Interviewer: The target is a reverse transcriptase zinc-binding domain-containing protein from Nicotiana.

Target sequence: MLGYLSGYSIFLAAHRRLLTRLRRWGYLEDTTCSLCNTEEETIDHLFFKCSFSTQVWAAVLDWQGINRQVMVWDHELEWAERHCKGRSSKAEIYRMTLADNIYYIWQERNARIFQAKQRNVATITRLLMQEIHYRGKLKQRLKGRLLELNYYPIVRIDM

Starting minibinder: MTLEEIQVEFVEAMKELFPELDNPDVDKATLSKHLTDPDFQELFRVFMDFLASDGDDMTEEEKQEFVDRANEVLERIQSR

In silico complex, binder last:
């Protein structure tokens, strides 16, 4: 009945199959994460432990006033399930940012691997935050929370 | 229709439209085409937006909106 765990399990299975194919096609010599180029790609690494992905998500958490460290995949999903349920604007915005984080990291990873195109942490983070504002403006319930969220994030995200 | 049923339908639709994602013999060019396909990316975004919704509190109208968005993308893909 909770959508986060079952939906993300399906994404996990797809990711594992993709890695297997990349190994088979000669990308196997290098299963290194395309975002940081230093560690093996896994779900935990790609979305939350990679220096690229950690910087994006940490900035998004800080942007929302959430003072905690980025955690591993299972803990991030559990935290969302525990703390971000319901129809409050704060909870809904958080859930939107988590989904957008996964979407933008996945999109960037695929662009680097298959299209030789890349964007940096600052660009991805800004796109995510602007997307939240754009989509949130369509919902009256989110208006108050959006007024608390800086549309122009901090420029010191490029580490 | 329950939220789990809608989620299962999204996954089955993705598998049916992109069967190459489940086929270990599909070549790199075909896989690259699907993973960078704007319609696949939009379907993936619809799926992620659905996951972002708190299913326990969704109205039937909100659920139908996601189904309609998904069907619009699916119709576009099927007409190709």
């Amino acid at each position: 009945m909770l959508g986060y765990l079952s939906g993300y399990s399906i994404f996990l299975a797809a990711h594992r199959r993709l890695l297997t194919r990349l190994r088979r096609w000669g990308y196997l010599e290098d299963t290194t994460c395309s975002l940081c180029n230093t560690e093996e790609e896994t779900i935990d690494h790609l979305f939350f432990k990679c220096s690229f992905s950690t910087q994006v998500w940490a900035a998004v958490l800080d942007w929302q006033g959430i003072n905690r460290q980025v955690m591993v995949w299972d803990h991030e999903l559990e935290w969302a399930e525990r703390h971000c349920k319901g129809r409050s604007s704060k909870a809904e915005i958080y859930r939107m940012t988590l989904a957008d984080n996964i979407y933008y990291i996945w999109q960037e990873r695929n662009a680097r691997i298959f299209q030789a195109k890349q964007r940096n942490v600052a660009t991805i983070t800004r796109l995510l935050m602007q997307e939240i504002h754009y989509r949130g403006k369509l919902k009256q319930r989110l208006k108050g929370r959006l007024l608390e969220l800086n549309y122009y994030p901090i420029v010191r995200i490029d580490m | 229709m329950t939220l789990e049923e809608i989620q299962v339908e999204f996954v089955e639709a993705m598998k049916e439209l992109f069967p190459e994602l489940d086929n270990p013999d599909v070549d790199k060019a075909t896989l690259s085409k699907h993973l960078t396909d704007p319609d696949f990316q939009e379907l993936f975004r619809v799926f992620m937006d659905f996951l972002a919704s708190d299913g326990d509190d969704m109205t039937e109208e909100e659920k139908q909106e996601f189904v309609d968005r998904a069907n619009e993308v699916l119709e576009r893909i099927q007409s190709r």

Designer: Every structure and binding outcome here comes from computation, not from experimental measurement.

Interviewer: What do the binder mutations N23Q, T36H and D54N do in the first round?

Designer: Predicted binding is about unchanged, so the starting design remains the current lead. In helix 2, His36 gains a hydrogen bond to the target's Gln115. But the pose shifts, and loop positions 23 and 54 lose their hydrogen bonds to the target's Arg21 and Gly86. Gains and losses may cancel.

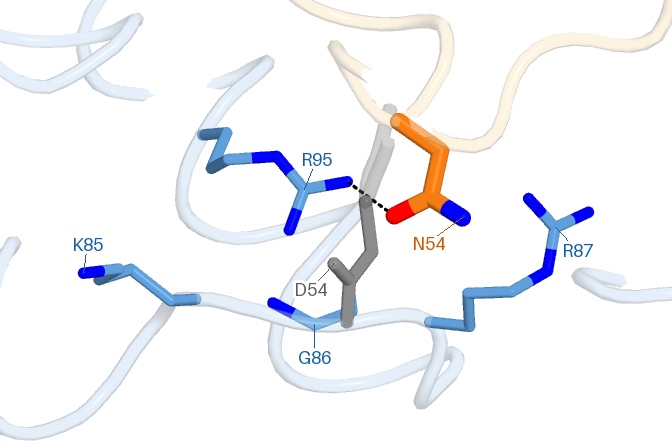
D54N near the target's Lys85, Gly86, Arg87 and Arg95, with the old side chain gray, the new one orange and target residues blue. Only one of the repeated predictions is pictured each time, with dashes for its possible hydrogen bonds; the text goes by what most predictions agree on, which may be fewer bonds.

Interviewer: What about E20D, R45K and D57G?

Designer: This version is predicted to bind more tightly and becomes the current lead. In helix 3, Lys45 keeps arginine's salt bridges to the target's Asp100 and Glu131, and both loop positions keep their backbone hydrogen bonds. The binder's Leu35 and Phe40 newly meet the target's Trp106, but the contacts don't single out a responsible mutation.

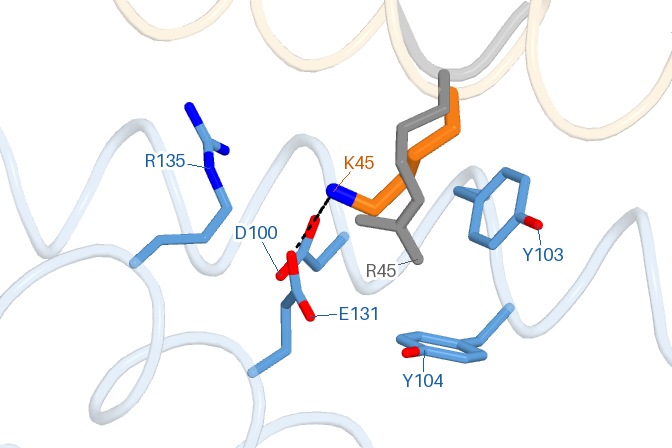
R45K beside the target's Asp100, Tyr103, Glu131 and Arg135.

Interviewer: And D49N with A52Q, both in helix 3?

Designer: The pair is predicted to bind more weakly. Asn49 trades a salt bridge with the target's Arg135 for a hydrogen bond, while the longer Gln52 reaches the target's Ala99, and the pose moves. Either the lost charge or the added bulk could be responsible.

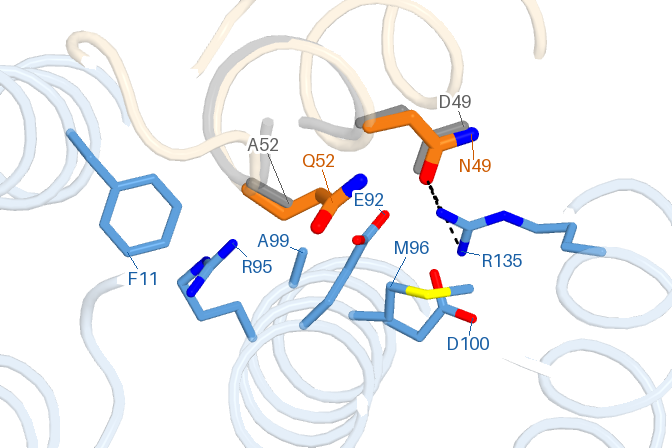
D49N and A52Q near the target's Arg95, Ala99 and Arg135.

Interviewer: How does Q7R fare in helix 1?

Designer: Predicted binding is weaker. Gln7 donates a hydrogen bond to the backbone of the target's Gly3, whereas arginine finds no lasting partner.

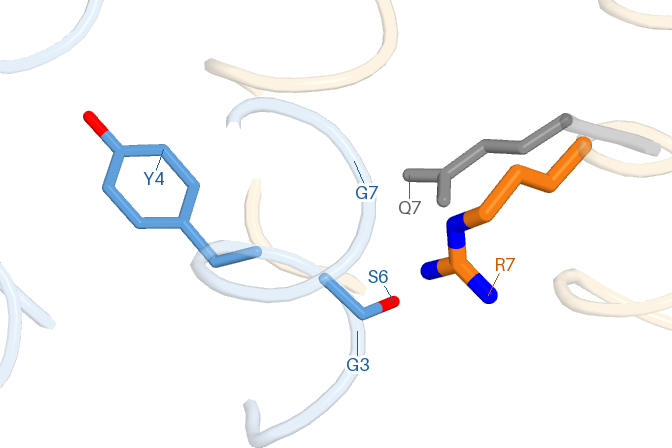
Q7R near the target's Gly3 and Tyr4.

Interviewer: Next come K28R, L51R and E62D.

Designer: Together they are predicted to bind far more weakly, with no reliable placement on the target. In the current lead, Lys28 in helix 2 lies against aromatic target residues, Leu51 in helix 3 covers the target's Gly7 and Tyr8, and Glu62 in helix 4 pairs with its Arg87 and Arg141. Burying a charge at 51 or shortening the acid at 62 could each be costly.

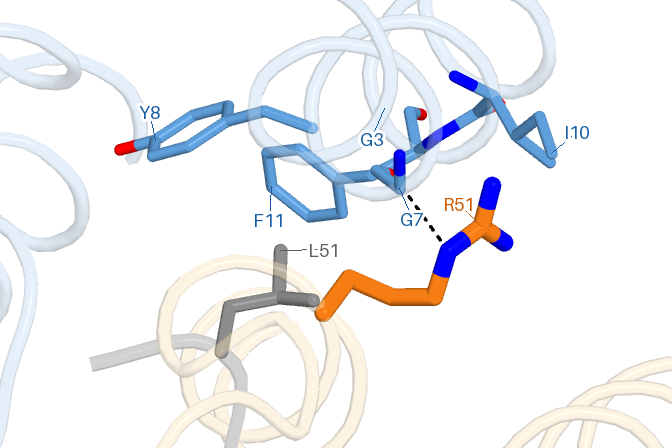
L51R near the target's Gly7, Tyr8 and Phe11.

Interviewer: What happens with Q7E and S32A?

Designer: The design is predicted to bind more tightly, and both mutations carry forward. In a shifted pose, Glu7 forms salt bridges with the target's Arg17 and Arg21, and the binder's Met14 and Leu21 settle against the target's Trp25. Ala32, in helix 2, keeps serine's contact with the target's Phe114. Charge pairing is a plausible reason, consistent with arginine's poor showing at 7, though Ala32 may contribute.

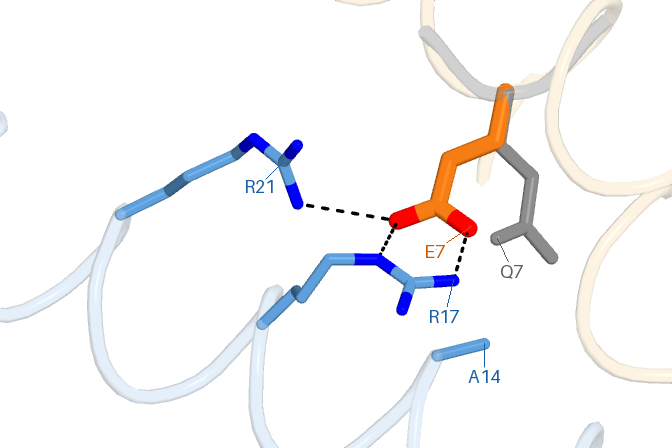
Q7E with the target's Ala14, Arg17 and Arg21.

Interviewer: Then A32L, M58L and E62N?

Designer: Modelled binding is far weaker, and no dependable complex emerges. Leucine may crowd the target's Phe114 where alanine fits, and a neutral Asn62 cannot keep the salt bridges to the target's Arg87 and Arg141. The binder's loop residue Met58 only grazes the target to begin with.

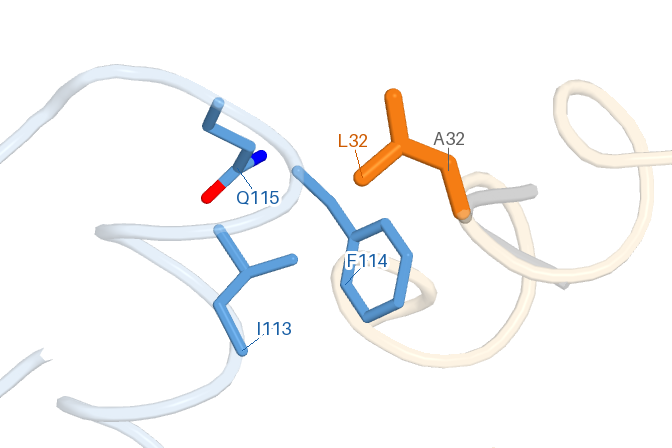
A32L beside the target's Ile113, Phe114 and Gln115.

Interviewer: What does L35H do in helix 2?

Designer: It is predicted to bind more weakly. Leu35 rests against the target's Asn110 and Phe114. Histidine gives up Phe114, touches the target's Trp106 and hydrogen-bonds to its Trp25 backbone. The new bond apparently doesn't repay the loss of a nonpolar side chain.

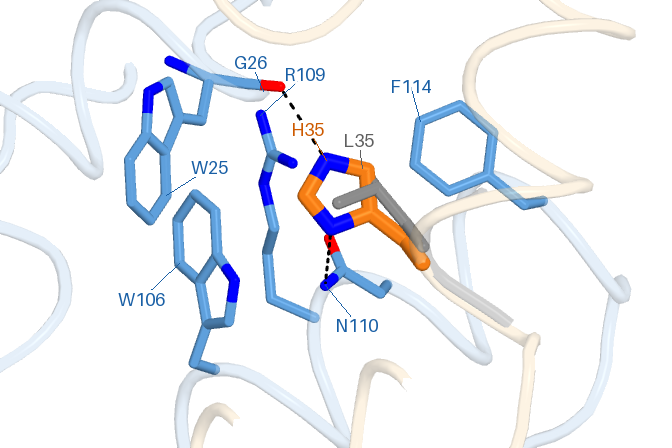
L35H among the target's Trp25, Trp106, Asn110 and Phe114.

Interviewer: How about K28A, F47L and D54E?

Designer: That combination is predicted to bind far more weakly. Ala28 leaves the target's Phe114 for its Leu22 and Trp25, while Leu47 in helix 3 and Glu54 in the following loop lose even the faint contacts of their predecessors. The binder shifts, and its Glu7 separates from the target's Arg21. The loss may reflect this wider rearrangement.

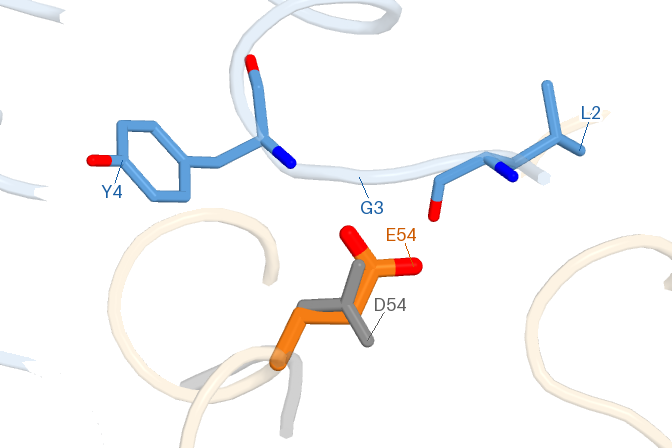
D54E with the target's Leu2, Gly3 and Tyr4.

Interviewer: And D22G, Q41Y and G57D?

Designer: They give a new current lead, predicted to bind more tightly. In helix 3, Gln41 hardly reaches the target, but Tyr41 lies against its Tyr103 and Gln107 and hydrogen-bonds to its Asn110. Tyrosine suits such a mixed surface, offering both a ring and a hydroxyl. In the loops, the restored Asp57 adds contact with the target's Arg87, while Gly22 gives up a hydrogen bond to its Trp25. Tyr41 looks helpful, but is not tested alone.

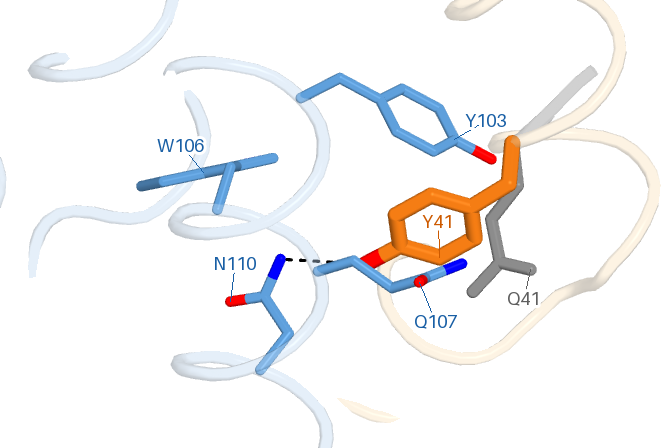
Q41Y with the target's Tyr103, Trp106, Gln107 and Asn110.

Interviewer: What follows from E7Q, M14E and E62K?

Designer: Far weaker predicted binding, without a trustworthy pose. Gln7 removes the charge facing the target's Arg17 and Arg21. Glu14, also in helix 1, puts an acid where methionine meets the target's Trp25. Lys62 reverses the charge that pairs with the target's Arg87. Any of these could hurt.

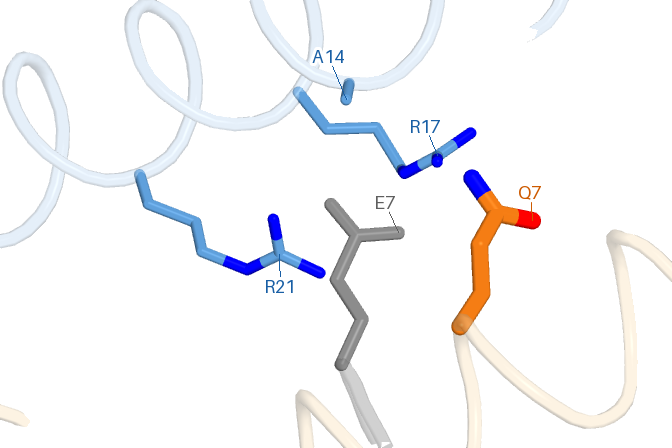
E7Q near the target's Arg17 and Arg21.

Interviewer: What does L35H do on this current lead?

Designer: Here it is predicted to bind far more weakly. Histidine retains the target's Asn110 and Phe114 and adds its Leu18, while the binder's Leu31 loses the target's Leu28. Those small changes hardly explain the size of the drop.

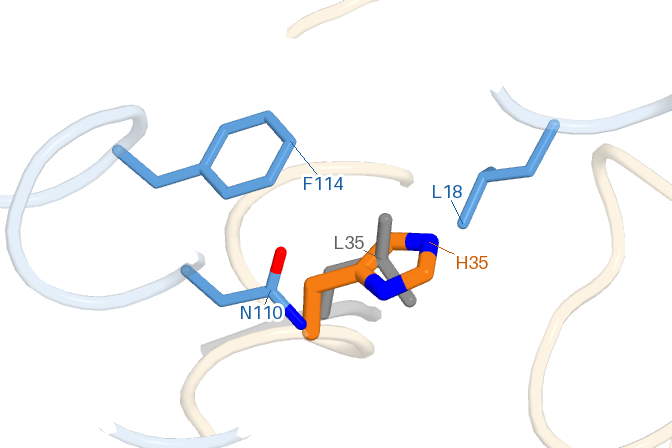
L35H with the target's Leu18, Asn110 and Phe114.

Interviewer: And L31R, in the same helix?

Designer: This too is predicted to bind far more weakly. Leu31 nestles against the target's Gly26, Leu28 and Phe114, whereas arginine merely brushes its Tyr27. The pose changes, and the binder's Phe40 and Met48 lose contacts too. A long, charged side chain seems ill suited to this hydrophobic patch.

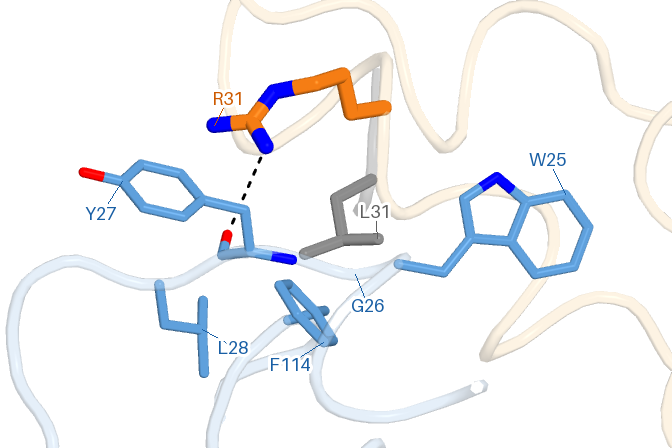
L31R near the target's Gly26, Tyr27, Leu28 and Phe114.

Interviewer: What about Y41G, F47M and A52D, all in helix 3?

Designer: The trio is predicted to bind far more weakly, and its position on the target is uncertain. Glycine removes Tyr41's ring and hydrogen bond, methionine replaces a ring touching the target's Leu18, and aspartate brings charge beside its Met96. Their separate effects are unknown.

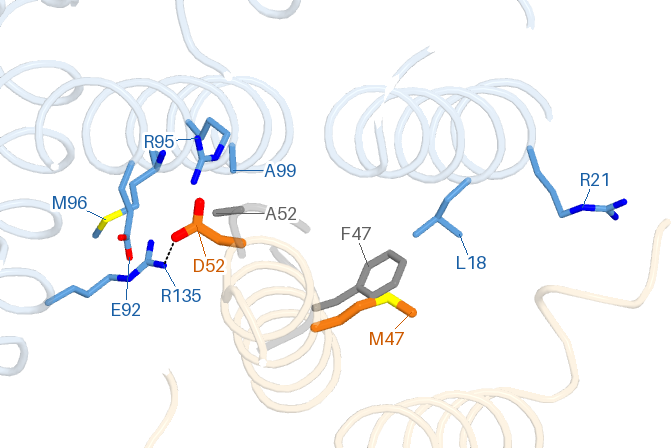
A52D and F47M near the target's Leu18, Arg95 and Met96.

Interviewer: How does A52G fare alone?

Designer: It is predicted to bind more tightly and becomes the current lead. Ala52 touches the target's Met96 and makes a backbone hydrogen bond to its Arg95, while glycine only skims them. Meanwhile, the binder's Asp57 gains a salt bridge with the target's Arg87. Removing the methyl group may let the helix end and following loop settle better.

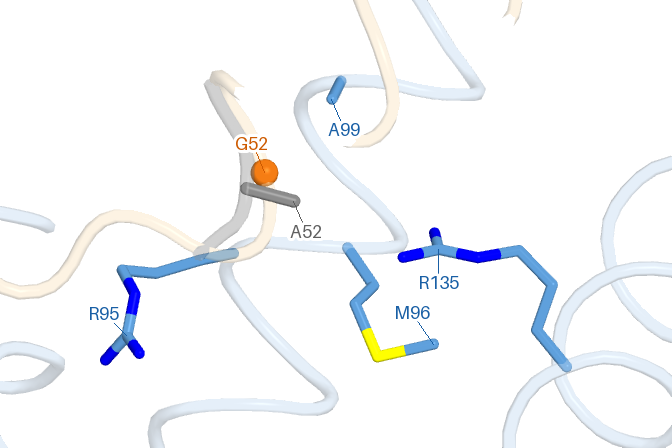
A52G near the target's Arg95, Met96 and Ala99.

Interviewer: With Gly52 in place, what does L35H do?

Designer: Predicted binding is far weaker. Histidine still touches the target's Asn110 and Phe114, but the pose shifts and the binder's Asp57 loses its salt bridge. Touching the same neighbors evidently needn't mean fitting them equally well.

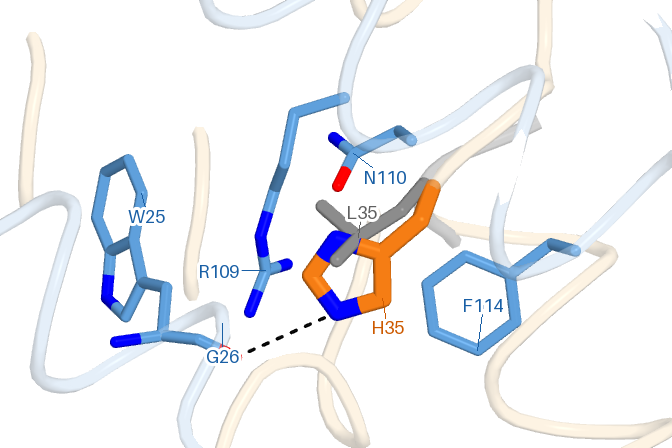
L35H beside the target's Asn110 and Phe114.

Interviewer: And G52Y?

Designer: The variant is predicted to bind far more weakly. Tyrosine reaches the target's His15, Leu98 and Ala99, but the binder's Met48 loses the target's Tyr103, and its Asp49 loses packing against the target's Arg135. Bulk here probably disturbs the seating of helix 3, which fits the results with glutamine and aspartate too.

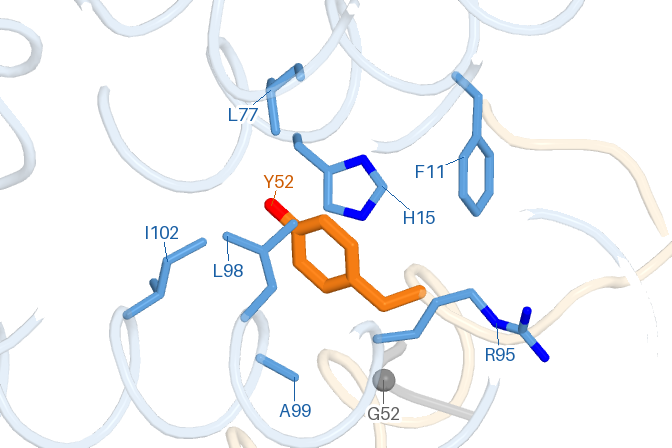
G52Y among the target's His15, Arg95, Leu98 and Ala99.

Interviewer: What comes of G22K, F40M and S53W?

Designer: They are predicted to bind far more weakly, leaving no credible arrangement of the complex. Lys22 adds positive charge near the target's Arg24. In helix 3, Met40 replaces a ring lying against the target's Trp25, and Trp53 adds bulk near its Arg95 and Lys139. Each is a possible cause.

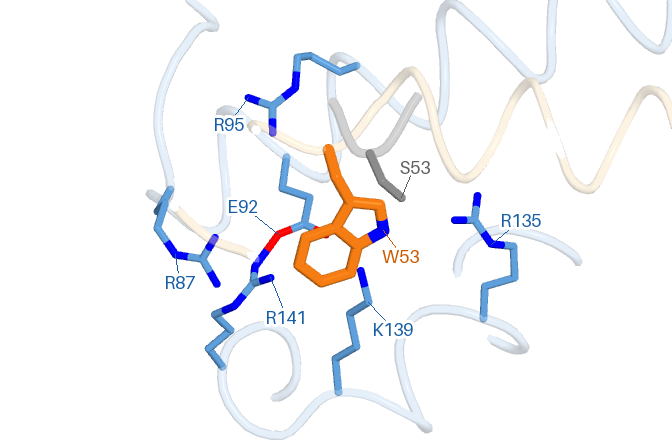
S53W near the target's Arg95, Arg135 and Lys139.

Interviewer: And K15Y together with L35H?

Designer: The pair is predicted to bind more weakly. In helix 1, Lys15 has no regular partner, while Tyr15 touches and hydrogen-bonds to the target's Trp25. His35 bonds to that residue's backbone, but the binder's Asp57 again loses its salt bridge. The drop is smaller than with L35H alone on this lead, so Tyr15 may partly compensate.

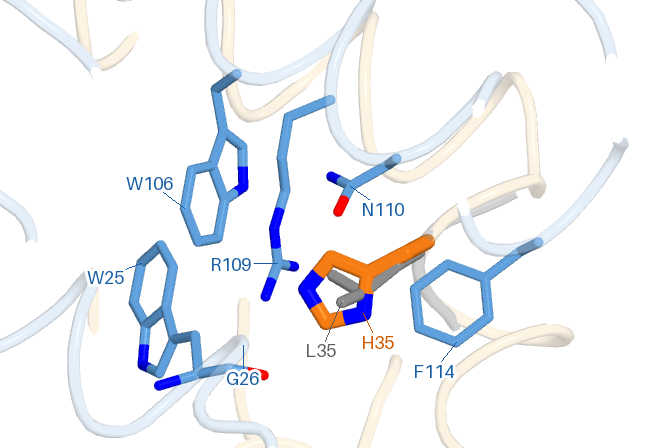
L35H with the target's Trp25, Trp106, Asn110 and Phe114.

Interviewer: Which design is best overall?

Designer: The lead from the A52G round, predicted to bind far more tightly than the start, with a confidently modelled interface. It carries Q7E, E20D, D22G, S32A, Q41Y, R45K and A52G.

Its sequence is: MTLEEIEVEFVEAMKELFPDLGNPDVDKATLAKHLTDPDFYELFKVFMDFLGSDGDDMTEEEKQEFVDRANEVLERIQSR

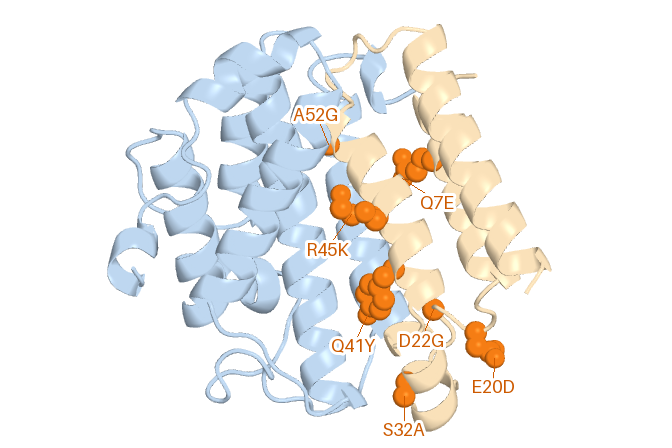
The final complex, with the target pale blue, the binder pale orange and side chains that differ from the start as orange spheres.

Interviewer: So what does this target want from a binder?

Designer: The predictions favor a hydrophobic center. The binder's Leu31, Ala32 and Leu35 gather around the target's Phe114, and its Met14, Leu21 and Phe40 around the target's Trp25. Along helix 3, Tyr41, Phe44 and Met48 cover the target's Tyr103 and its surroundings.

Around that center, they favor matched charges. The binder's Glu7 faces the target's Arg17 and Arg21, its Asp49 faces Arg135, its Asp57 faces Arg87, and its Glu62 faces Arg87 and Arg141. The binder's Lys45 pairs with the target's Asp100 and Glu131. Position 52 does best as glycine.

The clearest things to avoid, from single mutations, are arginine at 7 or 31, histidine at 35 and a bulky tyrosine at 52. Keeping Glu62 also looks prudent, although it only ever changes alongside other mutations.